# Tuning an antibody Fv against a staphylococcal serine protease

The target is an S1C family serine protease from Staphylococcus.

Target sequence: MLAEELEKKGEIQYPNTGIGIKNVSDLLPYERNLLKVPEDVQNGIVVEKLKENGLGKKSGLKIGDVVVELDSKSIQNNLQYRQIIFNHRQDLKTLSAKIYREGKSQEIKIKLK

Starting Fv, numbered sequentially along each chain: VH: DVQLQESGPGLVKPSQSLSLTCSVTGYEINPFLMDNWIRQFPGNKLEWMGYILSDGDIRYNPSLKNRVSITRDTSKNQFFLKLNSVTAEDTARYYCTRTILDNDYWGQGTLVTVSA VL: DIVMTQSQKFMSTSVGDRVSITCKASQNVRKYLAWYQQKPGQSPKLLIYSASTRHTGVPDRFTGSGSGTDFTLTINNMKSEDLADYFCQQFNSVPFTFGAGTKLELK

The two are predicted to dock like this:
């Protein structure tokens, strides 16, 4: 997939959601405990940053949310997350996400526009 | 930008208590927060003293033999160190730190000397 | 407590060299290992976390490797600004212990 390379060259527009992410697999033991990440959740992404007026925050995400599914696809890492966002760069479709917040699963709709 | 500044007395008499304040600037509401006290002895040895997490969990280095307490005032974005029954062996540069995932913030450190 | 051992207290090096600083844990710390650089009169600065991930702004000549008990910080193409003390710290379990440090010096 060339999306990241093409974006760096400035040749295509990538949706700017204002969401900074980190891999769940990179969390330290105390961070997993703080976020109450379910023991069986080994992969996914964690929301580490949200722009104050960004689409991520407006969509109801919070720092600490663990995203495990996006657009009905399992999320293993930040690359897969970015690929799904990139795949909707033209239609800017609102994407359903399954997240964990305080150890409880819920659905969040992430706006791309 | 998060910035940390230690403050407190630089000289403490043996058997008394050492009390330090870490003042944090830069607004941060974050579930990942780990606030630490770390000291560096003459000769450069570093010792982690304890933390307070964003959920209020507190853990201390057992080497301090229950002499240490860490507290927080979230309304002032400050956290505190108290070390009881100090001796000359507690002479060190004391750092406060704040860790938020892969972001790591250190104060400049404050020298505390324990002397009669 | 997990003891972190940096077997070399001092290492002599030259500008342009490849330098490897080791850190050994007395117990398995998985990948939960950080490296810090400290220059005289300054607080420690995070270089590497999770054993191999460079902190933002750290030059790519710094690389971390290892897992479990044996860890290495490698500096490729050593520069004069890299002369400093280097410390490892484990985050596997409390207390979060440090190595005793390795000082890089010019030959």

All structures and binding effects here are model predictions, not experimental findings.

## Trial 1

Heavy-chain P31Y would impair recognition of the target. True?

Prediction: True, recognition is impaired. Pro31, in CDR-H1, rests against the target's Leu35 and Ile63. With tyrosine, the model cannot place the antibody reliably, perhaps because the larger ring fits this hydrophobic spot poorly.

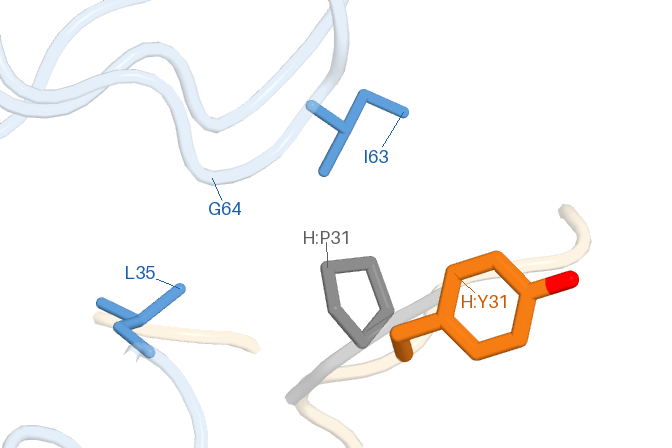
Heavy-chain P31Y near target Leu35, Ile63 and Gly64, with the old side chain gray, the new one orange and target residues blue. Only one of the repeated predictions is pictured each time, with dashes for its possible hydrogen bonds; the description keeps to bonds found in a majority of the models.

## Trial 2

What does heavy-chain P31G do to binding strength?

Prediction: It decreases. Glycine offers no side chain to target Leu35 and Ile63, and the binding mode is again uncertain. Since both larger and smaller replacements lose ground, proline's compact shape and stiff backbone probably matter.

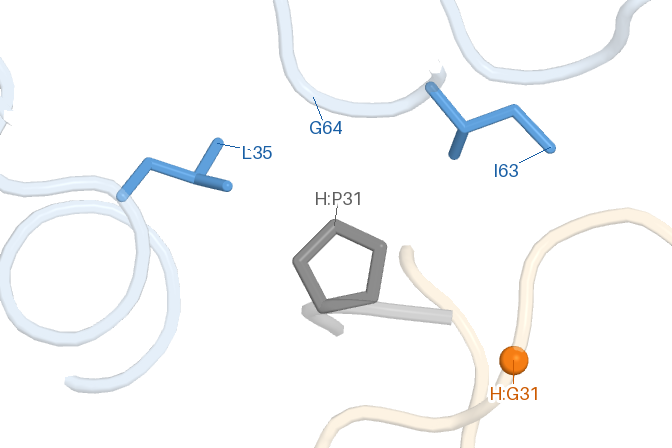
Heavy-chain P31G, overlaid on the earlier pose, near target Leu35, Ile63 and Gly64.

## Trial 3

Do heavy-chain T99D and L101I, with light-chain F91I and F96L, strengthen binding?

Prediction: No, binding weakens. Originally, heavy-chain Leu101 in CDR-H3 meets target Lys22, Glu31 and Glu48, and light-chain Phe91 in CDR-L3 covers target Leu28. Heavy-chain Thr99 and light-chain Phe96 graze target Tyr30. The variant has no dependable pose, and no single mutation can be blamed.

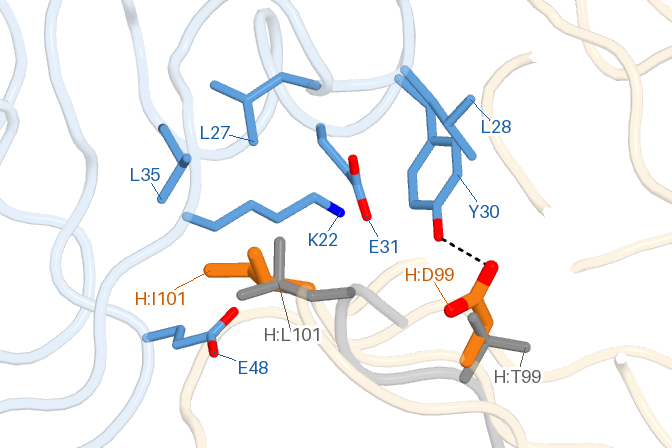
Heavy-chain L101I and T99D near target Lys22, Tyr30, Glu31 and Glu48.

## Trial 4

Does heavy-chain F32V with light-chain N92D leave binding unchanged?

Prediction: No, binding goes up. Heavy-chain Phe32 lies across target Leu35, Val46, Ile63 and Gly64, whereas the smaller valine sits against Glu31 and Leu35. Light-chain residue 92 only brushes target Pro29 either way, and light-chain Thr53 gains a hydrogen bond to target Asp26. The antibody may seat better, though the mutations' effects cannot be separated. Both carry forward.

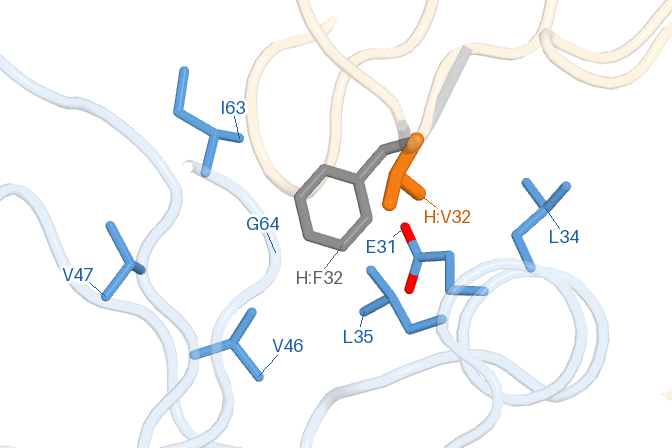
Heavy-chain F32V near target Glu31, Leu35, Val46 and Ile63.

## Trial 5

Heavy-chain L101D with N103L would impair recognition. True?

Prediction: True, and severely. Like leucine, Asp101 touches target Glu48. It adds a salt bridge to Lys22, but brings negative charge close to Glu31 and Glu48, where repulsion plausibly outweighs that gain. Leu103 loses asparagine's faint contact with target Glu48 and Lys49, and light-chain hydrogen bonds to target Asp26 disappear.

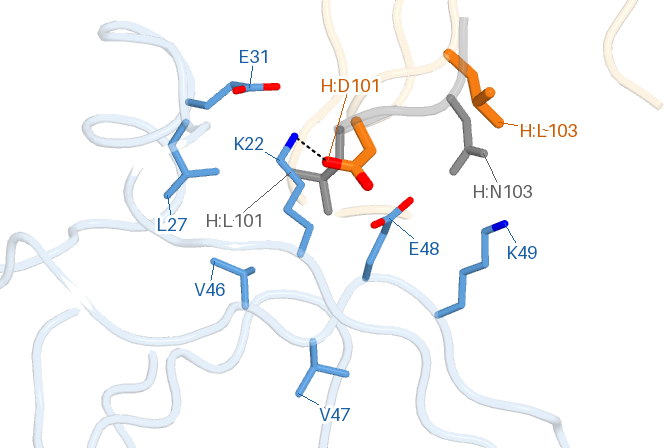
Heavy-chain L101D and N103L near target Lys22, Glu31, Glu48 and Lys49.

## Trial 6

How does heavy-chain M34F with light-chain R30Y affect binding strength?

Prediction: It falls sharply. Heavy-chain Met34 leans on target Tyr30, while light-chain Arg30 skims target Pro29. With aromatic rings replacing these flexible side chains, no convincing complex emerges. Crowding at Tyr30 is possible, but either mutation could be responsible.

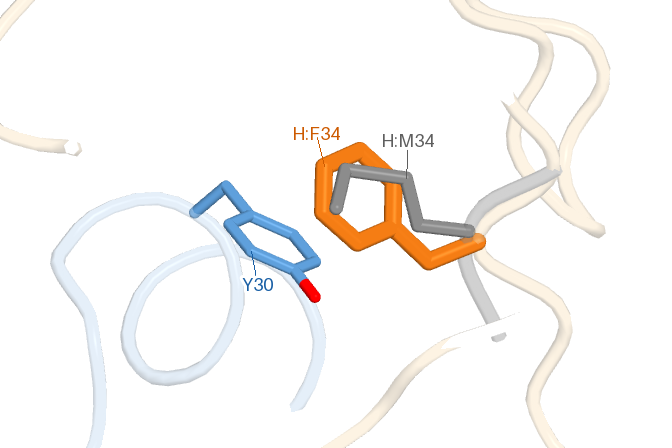
Heavy-chain M34F, overlaid on the earlier pose, beside target Tyr30.

## Trial 7

Do heavy-chain Y27F and L101V bind more strongly than the best design so far?

Prediction: No, binding weakens. Residue 27 stays clear of the target either way. Val101 keeps leucine's contact with target Glu48, touches Lys22 and forms a backbone hydrogen bond to Glu31. These contacts do not explain the loss, though valine may fill the site less well.

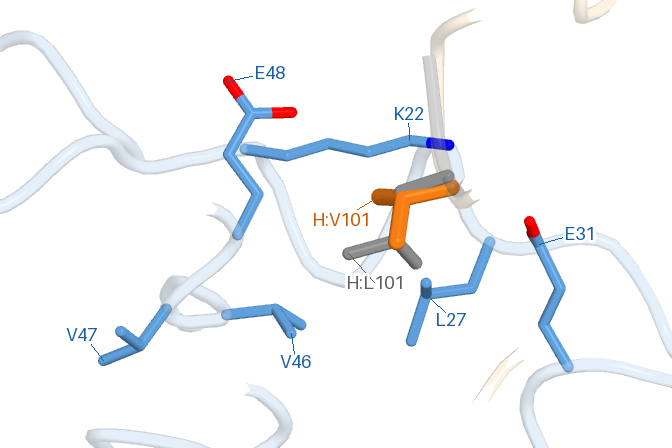
Heavy-chain L101V near target Lys22, Glu31 and Glu48.

## Trial 8

Does light-chain R30N leave binding unchanged?

Prediction: Yes, essentially. Arg30 in CDR-L1 hardly reaches target Pro29, and asparagine makes no lasting contact, so there seems little to lose. Arginine stays.

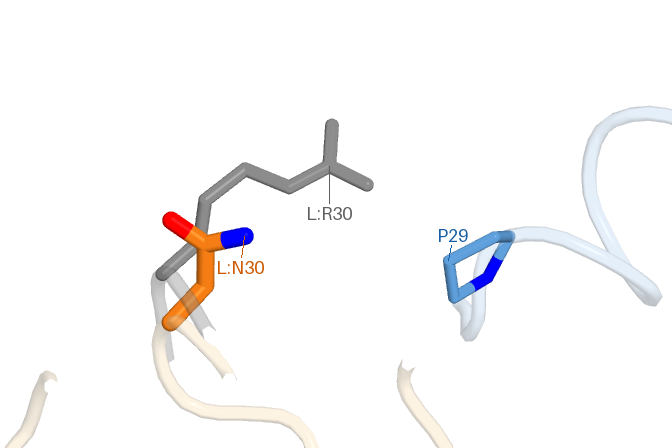
Light-chain R30N near target Pro29.

## Trial 9

Heavy-chain T99K would impair recognition. True?

Prediction: Not true; recognition improves. Threonine only grazes target Tyr30, while lysine reaches lightly to Leu28, Tyr30 and Glu31, where its positive charge may complement the glutamate. Heavy-chain Asp102 also gains a salt bridge to target Lys22, although light-chain hydrogen bonds to target Asp26 are lost. Lys99 joins the best design so far.

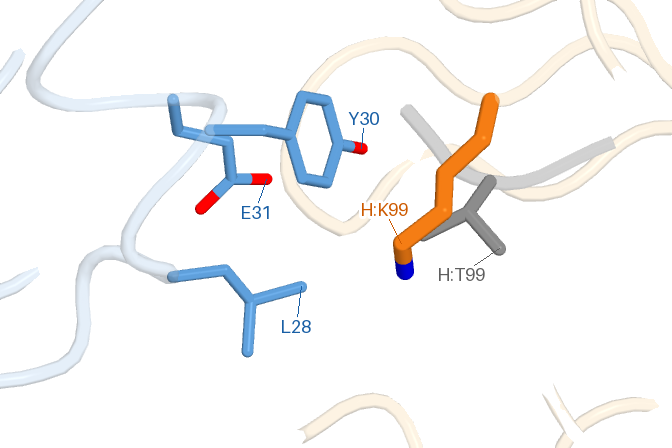
Heavy-chain T99K near target Leu28, Tyr30 and Glu31.

## Trial 10

What impact does heavy-chain N103D have on binding strength?

Prediction: Little or none. Asn103 hydrogen-bonds to the backbone of target Glu48 and lies against Lys49. Aspartate trades these for a salt bridge to Lys49, while light-chain Thr56 loses its hydrogen bond to that lysine. The exchange appears even, and the mutation is not adopted here.

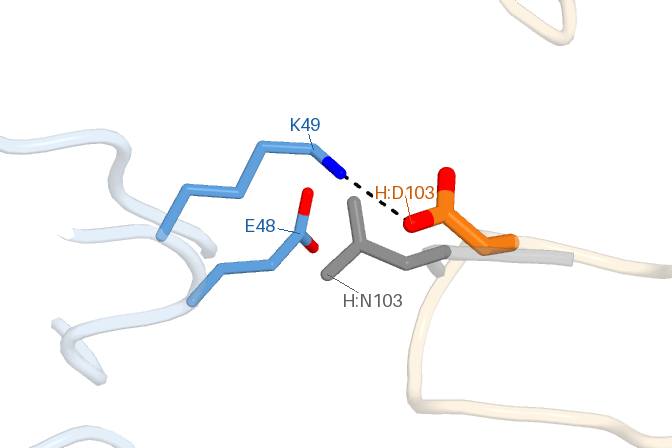
Heavy-chain N103D near target Glu48 and Lys49.

## Trial 11

Do heavy-chain P31V, L53F and L101A, with light-chain S50K, strengthen binding?

Prediction: No, binding weakens greatly. Beforehand, heavy-chain Leu53 rests on target Tyr30 and Leu34, and Leu101 on target Glu31 and Glu48. Heavy-chain Pro31 lightly touches target Leu34, Leu35 and Ile63, as light-chain Ser50 does Asp26. The variant cannot be placed with confidence, so the cause is unresolved.

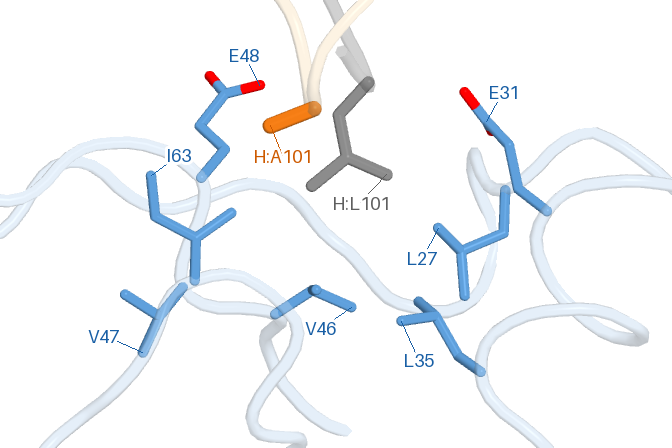
Heavy-chain L101A, overlaid on the earlier pose, near target Glu31, Leu35 and Glu48.

## Trial 12

Does heavy-chain D102T leave binding unchanged?

Prediction: Yes, roughly. Asp102 forms a salt bridge with target Lys22 but sits near the like-charged Glu48. Threonine still touches Lys22 and hydrogen-bonds to Glu48. Losing both an attraction and a repulsion may balance out. Aspartate stays.

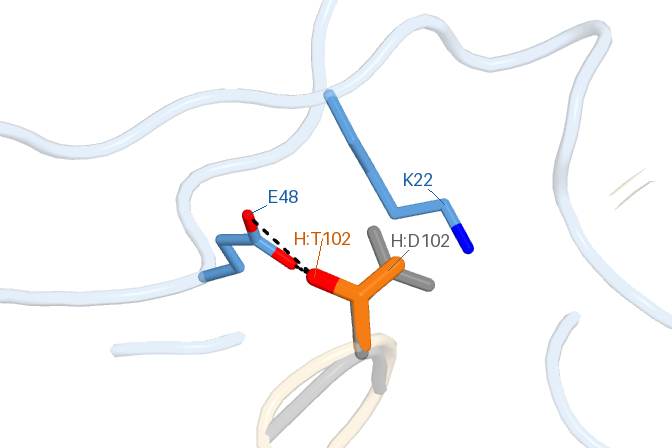
Heavy-chain D102T near target Lys22 and Glu48.

## Trial 13

Heavy-chain Y27T would impair recognition. True?

Prediction: Not true; recognition holds steady. Neither side chain makes sustained contact with the target, and tyrosine is retained. This tolerance hints that L101V caused the loss in trial 7, without proving it.

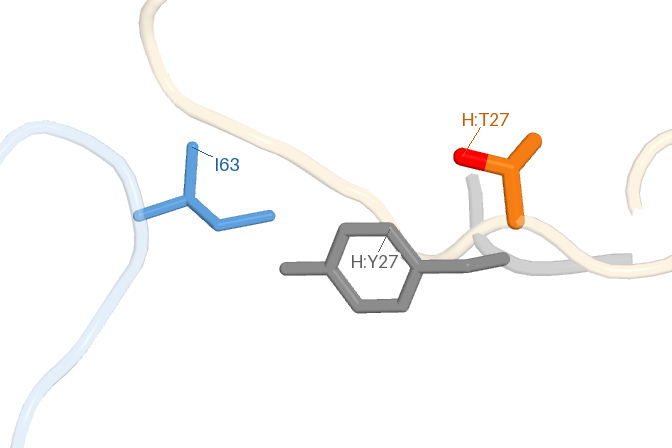
Heavy-chain Y27T with target Ile63.

## Trial 14

How does heavy-chain L53D affect binding strength?

Prediction: It drops steeply. Leu53 in CDR-H2 nestles against target Tyr30 and Leu34, but aspartate keeps only the Leu34 contact. The likely costs are lost packing on the aromatic ring and a charge pressed against a nonpolar surface.

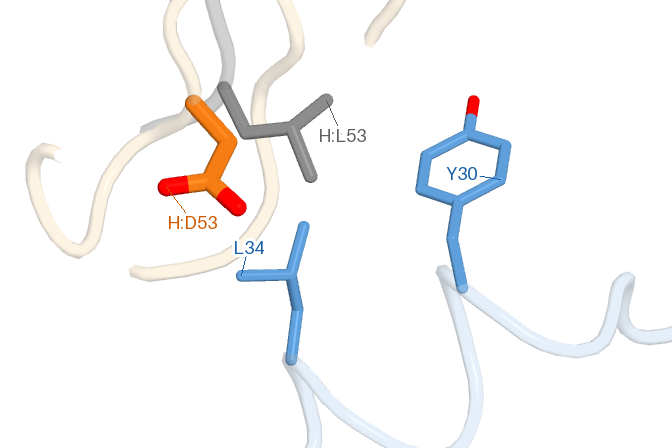
Heavy-chain L53D near target Tyr30 and Leu34.

## Trial 15

Does heavy-chain L101F bind more strongly than the best design so far?

Prediction: Yes, binding strengthens. Leucine touches target Glu31 and Glu48, while phenylalanine keeps Glu48 and reaches Leu27, Leu35 and Val46. The ring seems to fill a hydrophobic pocket that smaller side chains leave open. Heavy-chain Pro31 also settles onto target Leu35 and Ile63, though heavy-chain Asn103 loosens its hold. Phe101 carries forward.

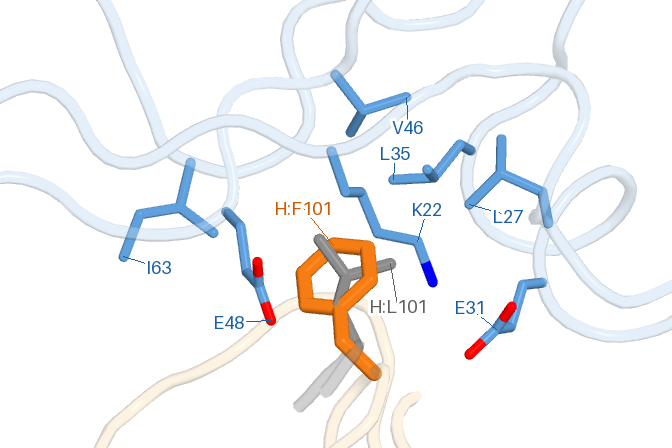
Heavy-chain L101F near target Leu27, Leu35, Val46 and Glu48.

## Trial 16

Do heavy-chain M34L, D55N and N103D, with light-chain Y32H, leave binding unchanged?

Prediction: No, binding goes up. In the heavy chain, residue 34 still meets target Tyr30, Asn55 keeps aspartate's contact with target Leu34 without its charge, and Asp103 turns a faint contact with target Lys49 into a salt bridge. Light-chain His32 covers target Leu28 and Pro29 as tyrosine does, while light-chain Lys31 loses its salt bridge to target Asp26. The mutations are kept as a group. None earns individual credit, and N103D alone is neutral in trial 10.

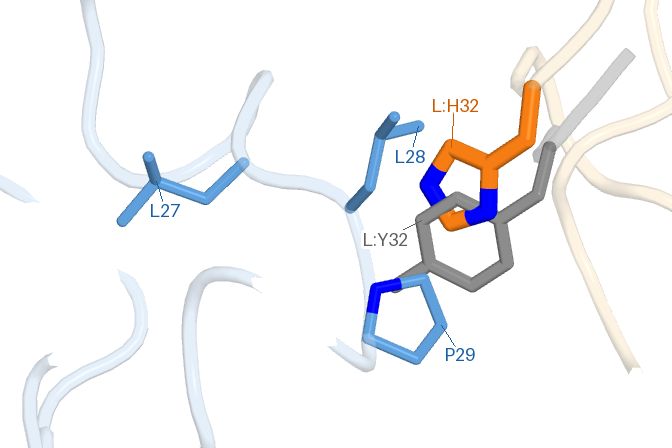
Light-chain Y32H near target Leu27, Leu28 and Pro29.

## The best design and what the target favors

Trial 16 gives the overall best, predicted to bind far better than the start. It carries heavy-chain F32V, M34L, D55N, T99K, L101F and N103D, plus light-chain Y32H and N92D.

Final sequence: VH: DVQLQESGPGLVKPSQSLSLTCSVTGYEINPVLLDNWIRQFPGNKLEWMGYILSNGDIRYNPSLKNRVSITRDTSKNQFFLKLNSVTAEDTARYYCTRKIFDDDYWGQGTLVTVSA VL: DIVMTQSQKFMSTSVGDRVSITCKASQNVRKHLAWYQQKPGQSPKLLIYSASTRHTGVPDRFTGSGSGTDFTLTINNMKSEDLADYFCQQFDSVPFTFGAGTKLELK

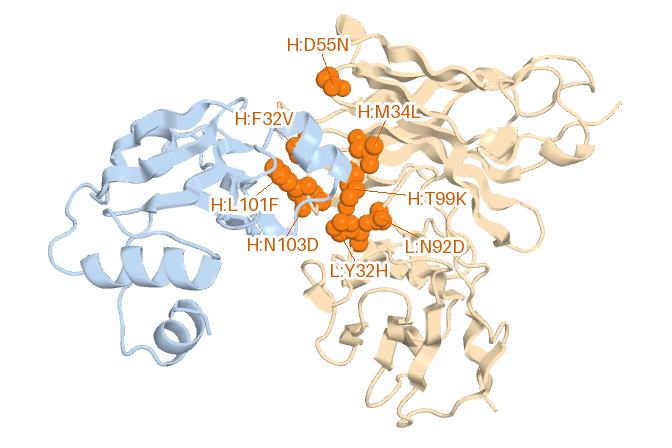
The final complex, with the target pale blue, the binder pale orange and side chains that differ from the start as orange spheres.

The predictions favor close, largely nonpolar packing on the target's helical stretch from Pro29 to Leu35 and its neighbors. Heavy-chain 101 does best with an aromatic ring reaching target Leu27, Leu35 and Val46. Compact heavy-chain Pro31 and Val32 cover target Leu35, leucines at heavy-chain 34 and 53 meet target Tyr30, and the rings of light-chain His32 and Phe91 cover target Leu28.

Charge depends on its surroundings. Lysine is favored at heavy-chain 99, near target Glu31. Aspartates at heavy-chain 102 and 103 pair with target Lys22 and Lys49, but neutral polar residues fare about as well in single swaps.

The predictions argue against replacing heavy-chain Pro31 or putting a negative charge at heavy-chain 53. Less directly, since other mutations accompany those changes, they also disfavor a bulky ring at heavy-chain 34 and a small or acidic side chain at heavy-chain 101.